Student: The target is a type II toxin-antitoxin system VapC family toxin from a Candidatus Woesearchaeota archaeon.

Target sequence: MIGLDTSAIIDIFRGDEKIRQFLENNKEPLAATIMSYLELFFGLDPQNPKHKEEGSYYGELFKSAYNLGLTKDACEEASKIFWSLKREGKSIEQFDCVIAAILITNGINKILTRNSKHFDKISGLEVLSY

Starting minibinder: RSRRHKPLRIPARPAIDILRIALINAGIQPESAADVLEDFEYSDEQGLVTANDPRLIAEVRELLPRLRAAVEEARRQ

Co-folded model of the target and the binder:
């Protein structure tokens, strides 16, 4: 099973050719996290008709992929990831820690992302790029 | 029902890719998923449908249990 990050979901919406080629050859089920859903909808004005239409596409994507929620275990794992990297002198966005933690606590060890540098420092997670 | 909307300026590929995710997650092989999606890709390129319609995605997703059952039956034979 492969987790999608927010950048991959945006690229699917934009019709990006590289992520499409990845999807055409992929046999593994795909998952998305509630953290990416939150991140996407912060970019959408609910009173803008074009943004409402865009939000409907994200809603359908999240119904088509496995939709992973945020648990207390994922919250604790995100804290462990953040502080482990900080001790190594590495920085990571807090949202990326949460995305990785949701995947790891669900037994998912692969992430598909445009931003491999955001995740390649996280142990237990194989980064797939396109 | 308003299944057909004006096309967005970007190509209508997002709906096809979302449908592909649904087919793969239902256990359909990539080659069979490509066959199912071929008519949508062709019609989108000809401008006959707007593949970015989220209602079209939802309707195809409602058919997935039947498609999955048919594919699983074929694979076990």
């Amino acid at each position: 099973m492969i987790g999608l990050d927010t950048s991959a979901i945006i690229d699917i919406f934009r019709g990006d050719e590289k992520i499409r080629q990845f999807l055409e050859n992929n046999k593994e089920p795909l998952a998305a996290t509630i953290m990416s859903y939150l991140e996407l909808f912060f970019g959408l004005d609910p009173q803008n008709p074009k943004h409402k239409e865009e939000g409907s596409y994200y809603g359908e994507l999240f119904k088509s992929a496995y939709n992973l929620g945020l648990t207390k275990d994922a919250c604790e794992e995100a804290s462990k990831i953040f502080w482990s990297l900080k001790r190594e002198g590495k920085s990571i966005e807090q949202f990326d820690c949460v995305i990785a933690a949701i995947l790891i606590t669900n037994g998912i060890n692969k992430i598909l992302t445009r931003n491999s540098k955001h995740f390649d420092k996280i142990s237990g997670l194989e980064v797939l790029s396109y | 029902r308003s299944r057909r909307h004006k096309p967005l300026r970007i190509p209508a590929r997002p709906a096809i890719d979302i449908l592909r995710i649904a087919l793969i997650n239902a256990g359909i092989q990539p080659e069979s998923a490509a066959d199912v999606l071929e008519d949508f890709e062709y019609s989108d390129e000809q401008g006959l449908v707007t593949a970015n319609d989220p209602r079209l995605i939802a309707e195809v997703r409602e058919l997935l249990p039947r498609l999955r059952a048919a594919v699983e039956e074929a694979r076990r034979q």

Every structure and binding outcome here is predicted, and none is measured.

The first variant is R13G/I24S. Binder R13 lies against the target's like-charged R20, and binder I24 grazes target residues N26 to P29. What happens?

Tutor: It is predicted to bind much worse, with no reliable pose. Glycine may loosen the first helix, but either substitution could be responsible.

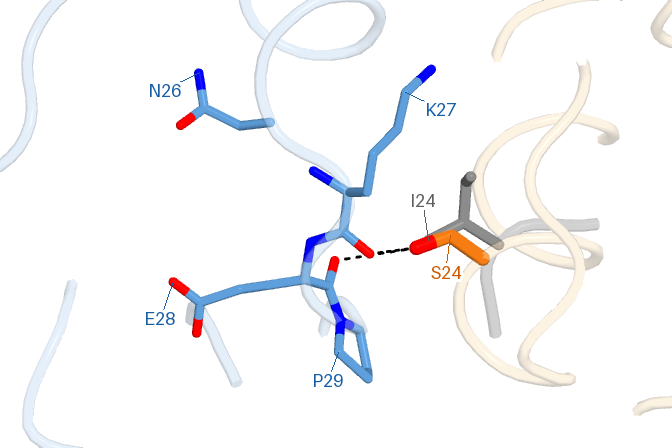
I24S near target N26, K27, E28 and P29, with the old side chain gray, the new one orange and target residues blue. Only one of the repeated predictions is pictured each time, with dashes for its possible hydrogen bonds; a bond that most other predictions lack is treated as absent in the text.

Student: What about F40I, in the second helix? F40 has no steady contact with the target.

Tutor: This one is predicted to bind better and becomes the working design. I40 makes no steady contact either, so the interface doesn't explain the gain.

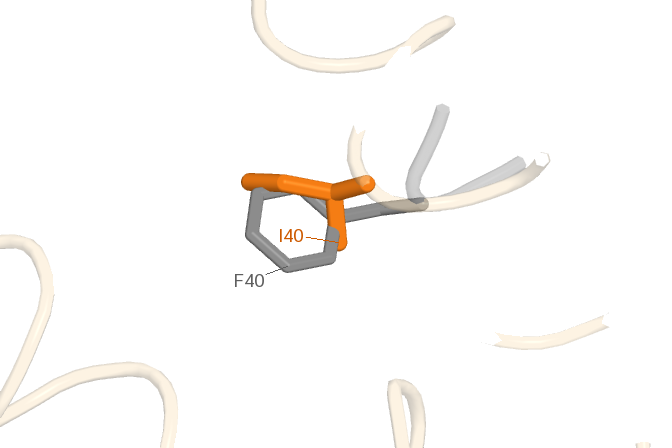
F40I, with no target residue close enough to draw.

Student: Binder N25 rests on target P29 and hydrogen-bonds to the backbone of target L30 and S64. How does N25V fare?

Tutor: Predicted binding is far worse, and no trustworthy pose emerges. Valine's side chain cannot make hydrogen bonds, so an anchor is probably lost.

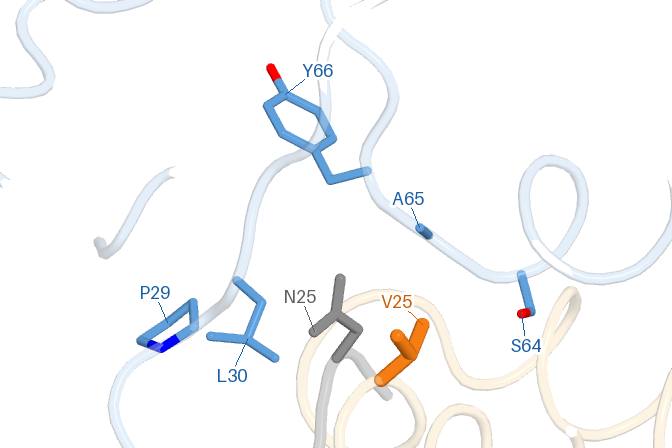
N25V beside target P29, L30, S64, A65 and Y66.

Student: Next is A22K/R61I. Binder A22 touches target S64, while binder R61 forms a salt bridge with target E60 and leans on target K63.

Tutor: The pair is predicted to bind much worse, without a dependable pose. Lysine may crowd S64, and isoleucine cannot form the salt bridge, but their effects can't be separated.

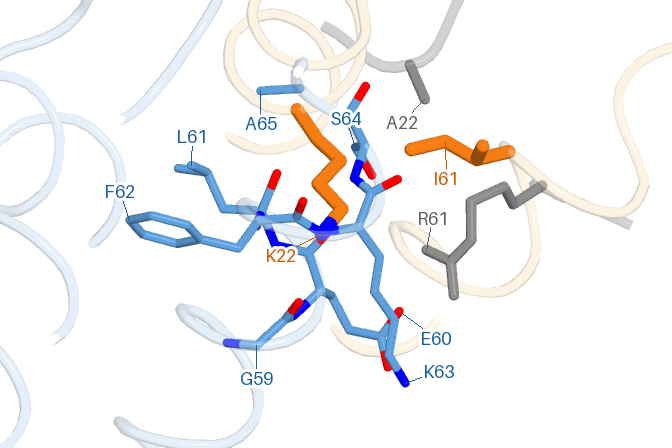
R61I/A22K laid onto the working design's pose, with target G59 through A65.

Student: And L8M/P30I? Binder L8 has no lasting contact, and binder P30, in the second helix, meets target K27.

Tutor: Binding is predicted to be far worse, and the placement is uncertain. Proline may help start that helix, though L8M could also contribute.

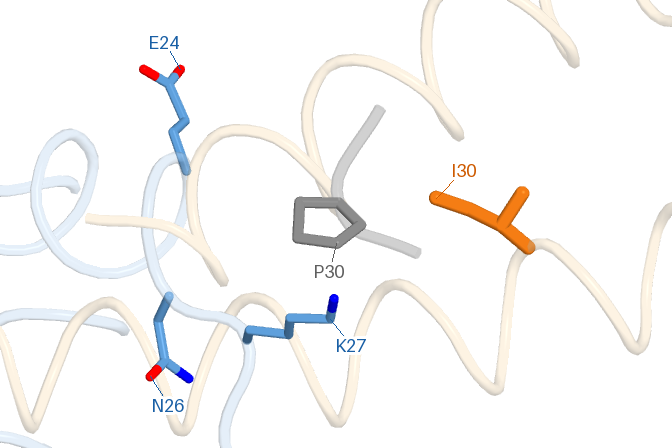
P30I laid onto the working design's pose, near target E24, N26 and K27.

Student: In D17L/N52P, binder D17 starts against target R20, and binder N52 hydrogen-bonds to target Y57.

Tutor: That variant is predicted to bind much worse. L17 reaches target I12, R20 and L23, while P52 touches Y57 without the hydrogen bonds. Losing those bonds, or the negative charge beside R20, may outweigh the added packing.

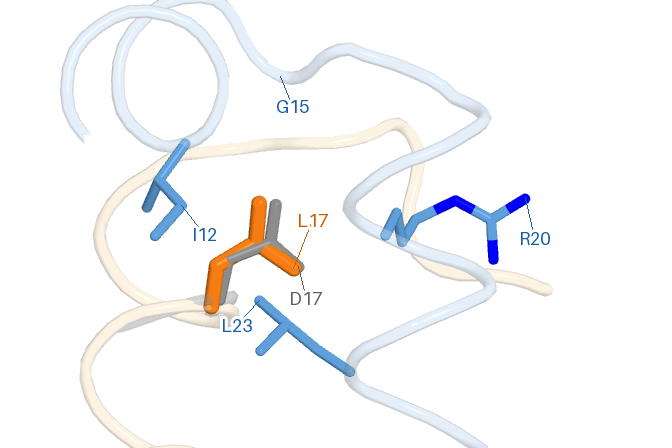
D17L with target I12, G15, R20 and L23.

Student: What does P11W/N25L do? Binder P11 has no steady partner, and N25 holds the target's backbone at L30 and S64.

Tutor: It is predicted to bind far worse, with no convincing pose. Leucine is close to asparagine in size but lacks the amide, which fits the valine result. The bulky tryptophan may also matter.

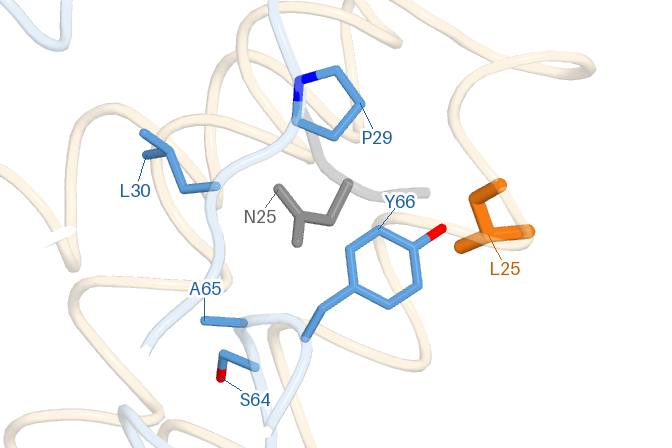
N25L laid onto the working design's pose, with target P29, L30, S64, A65 and Y66.

Student: I10Q/N25M replaces the same asparagine, along with binder I10, which has no stable contact.

Tutor: Again the model predicts much worse binding and settles on no pose. Flexible methionine likely can't replace the hydrogen bonds either, although only N25V tests this position alone.

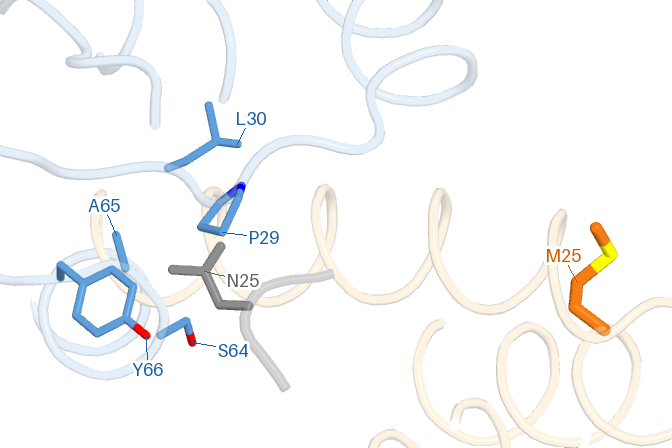
N25M laid onto the working design's pose, with target P29, L30, S64, A65 and Y66.

Student: Binder Q29, in the loop after the first helix, just brushes target K27. What about Q29D?

Tutor: It is predicted to bind better and joins F40I in the working design. D29 has no steady contact, so the cause is unclear. Binder N25 gains packing on target Y66 and loses its bond to S64, suggesting that bond is dispensable.

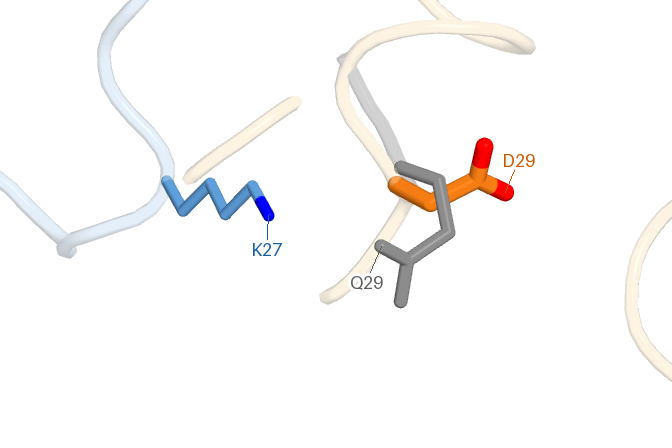
Q29D near target K27.

Student: Now A58G/R61K, in the third helix. Binder A58 skims target E60, and binder R61 pairs with E60 beside target K63.

Tutor: Expect much worse binding, according to the prediction. K61 keeps the salt bridge and hydrogen-bonds to target S64, but binder A22 and P54 lose contact with target S64 and S56, respectively. Glycine may weaken the helix, or lysine may fit differently from arginine.

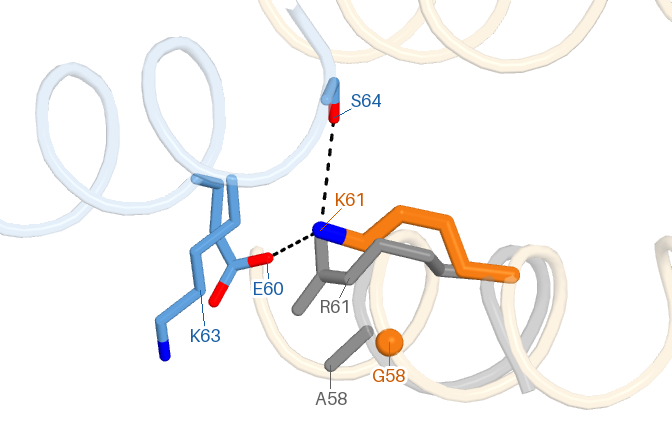
R61K/A58G with target E60, K63 and S64.

Student: Binder I57 sits against target Y57 and E60. How does I57L do?

Tutor: It is predicted to bind far worse. L57 keeps E60 but loses the tyrosine. The two side chains are isomers, so the position of the branch probably matters in this pose.

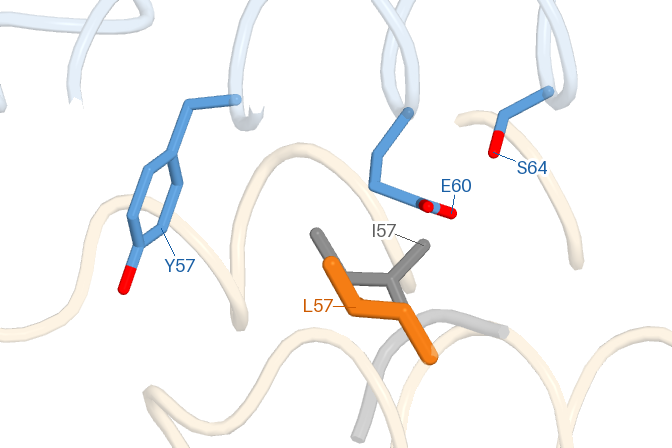
I57L with target Y57, E60 and S64.

Student: And D17F on its own? Binder D17 now touches target R20 and L23.

Tutor: Predicted binding is worse. F17 adds target I12 and G15, but binder R20 trades its salt bridge with target E24 for backbone hydrogen bonds. As with leucine, more hydrophobic contact brings no gain, perhaps because an acid better suits the target's arginine.

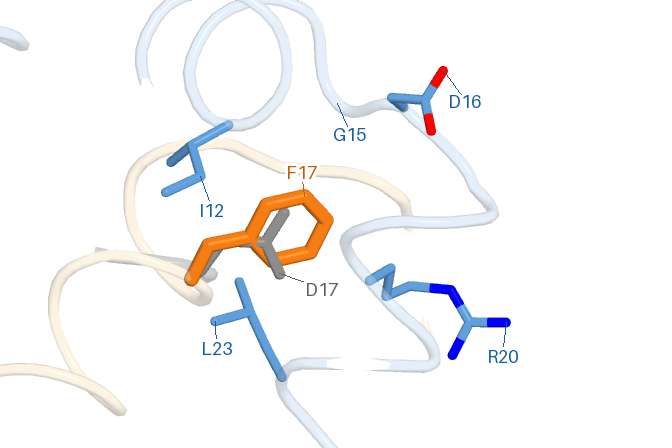
D17F with target I12, G15, D16, R20 and L23.

Student: Next comes P7L/I24N. Binder P7 has no steady contact, and binder I24 only grazes the target's N26 to P29 loop.

Tutor: This pair is predicted to bind better and is carried forward. N24 hydrogen-bonds to the backbone of target N26 and lies against target K27, while L7 has no steady partner. The pose shifts, bringing binder L8 onto target E60 and binder I10 onto target Y57. An amide plausibly suits that loop, but neither substitution is tested alone.

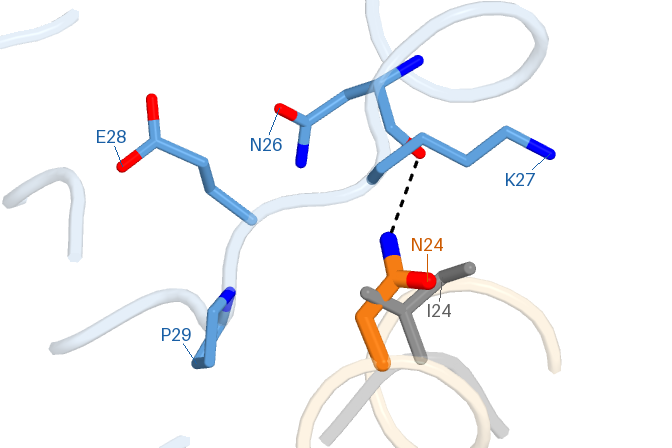
I24N with target N26, K27, E28 and P29.

Student: What about A22Y, where the binder's alanine rests on target S64?

Tutor: It is predicted to bind worse. Y22 hydrogen-bonds to the backbone of target E60, L61, K63 and S64. However, binder I18 loses target E60, and binder I21 loses target S64 and A65. The large ring probably displaces its neighbors.

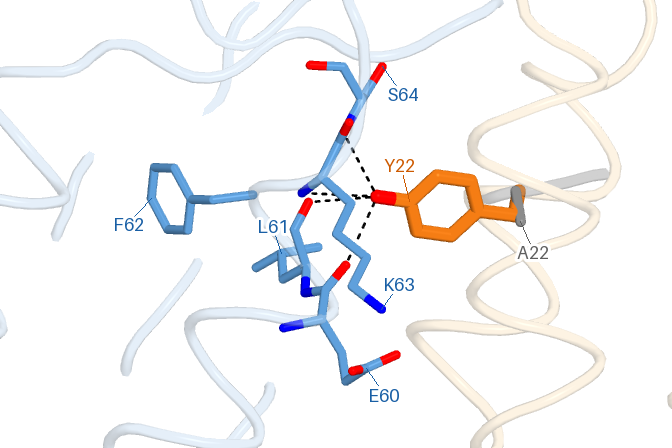
A22Y with target E60 through S64.

Student: Then R13K/D29Q. Binder R13 touches target G15, forms a salt bridge with target E17 and sits near target R20. Binder D29 has no steady contact.

Tutor: Binding is predicted to be better, so the working design takes both. K13 stays by G15 and R20 but loses the salt bridge. The restored Q29 hydrogen-bonds to the backbone of target K63, S64 and A65 and touches target Y66. The shifted pose may give glutamine partners it lacked earlier, though K13 could share the credit.

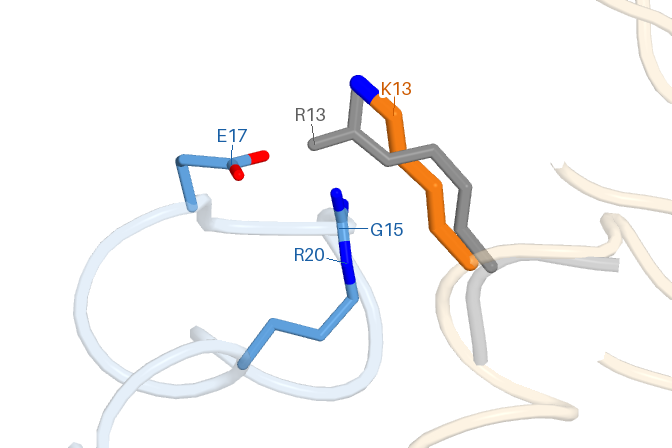
R13K with target G15, E17 and R20.

Student: And K6T/R20N? Binder K6 lightly touches target S56, and binder R20 lies on target E24.

Tutor: It is predicted to bind about the same, and the working design stays. T6 still skims S56, and N20 touches target L23 and E24. Neither positive charge seems essential in this pose.

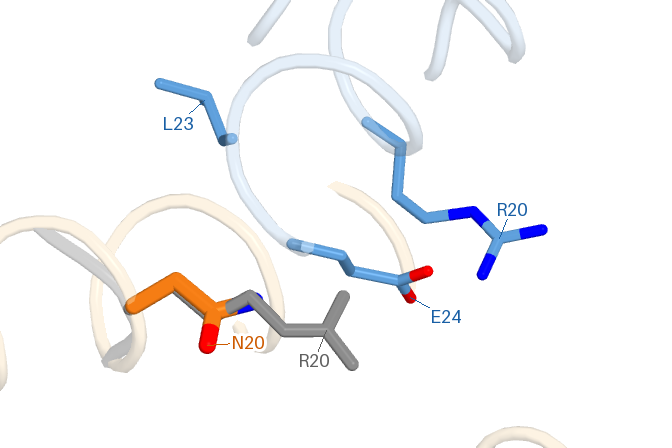
R20N with target R20, L23 and E24.

Student: Which design comes out best overall?

Tutor: The one carrying P7L/R13K/I24N/F40I, with position 29 back to glutamine. It is predicted to bind far better than the start, with a confidently modelled interface.

Final sequence: RSRRHKLLRIPAKPAIDILRIALNNAGIQPESAADVLEDIEYSDEQGLVTANDPRLIAEVRELLPRLRAAVEEARRQ

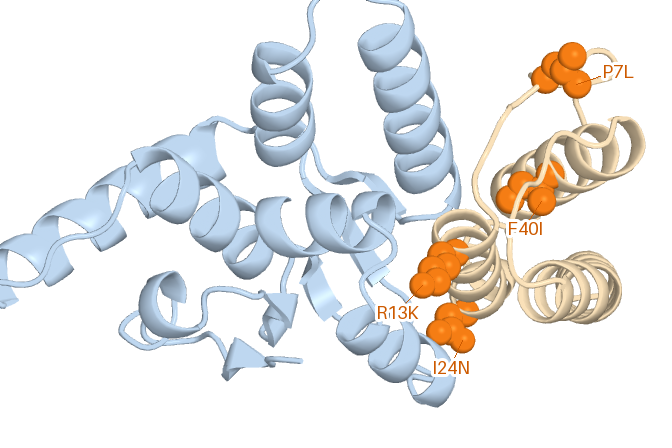
The final complex, with the target pale blue, the binder pale orange and side chains that differ from the start as orange spheres.

Student: So what does this target want from a binder?

Tutor: The predictions favor amides that reach its backbone: binder N25 to target L30, binder N24 to target N26, and binder Q29 to target K63 through A65. The evidence is strongest for N25.

Alongside them, binder I18 and I21 supply hydrophobic packing around target L23, L30 and L61, while binder I10 and P11 cover target Y57. The predictions also favor a small alanine at binder position 22 and aspartate at 17, beside target R20.

Avoid hydrophobic replacements at 17 and 25, and bulk at 22. Be cautious with binder I57 and R61, whose variants fare poorly before the pose shifts, although neither is among the final contacts. Extra contacts alone do not ensure better predicted binding, especially when neighboring residues lose theirs.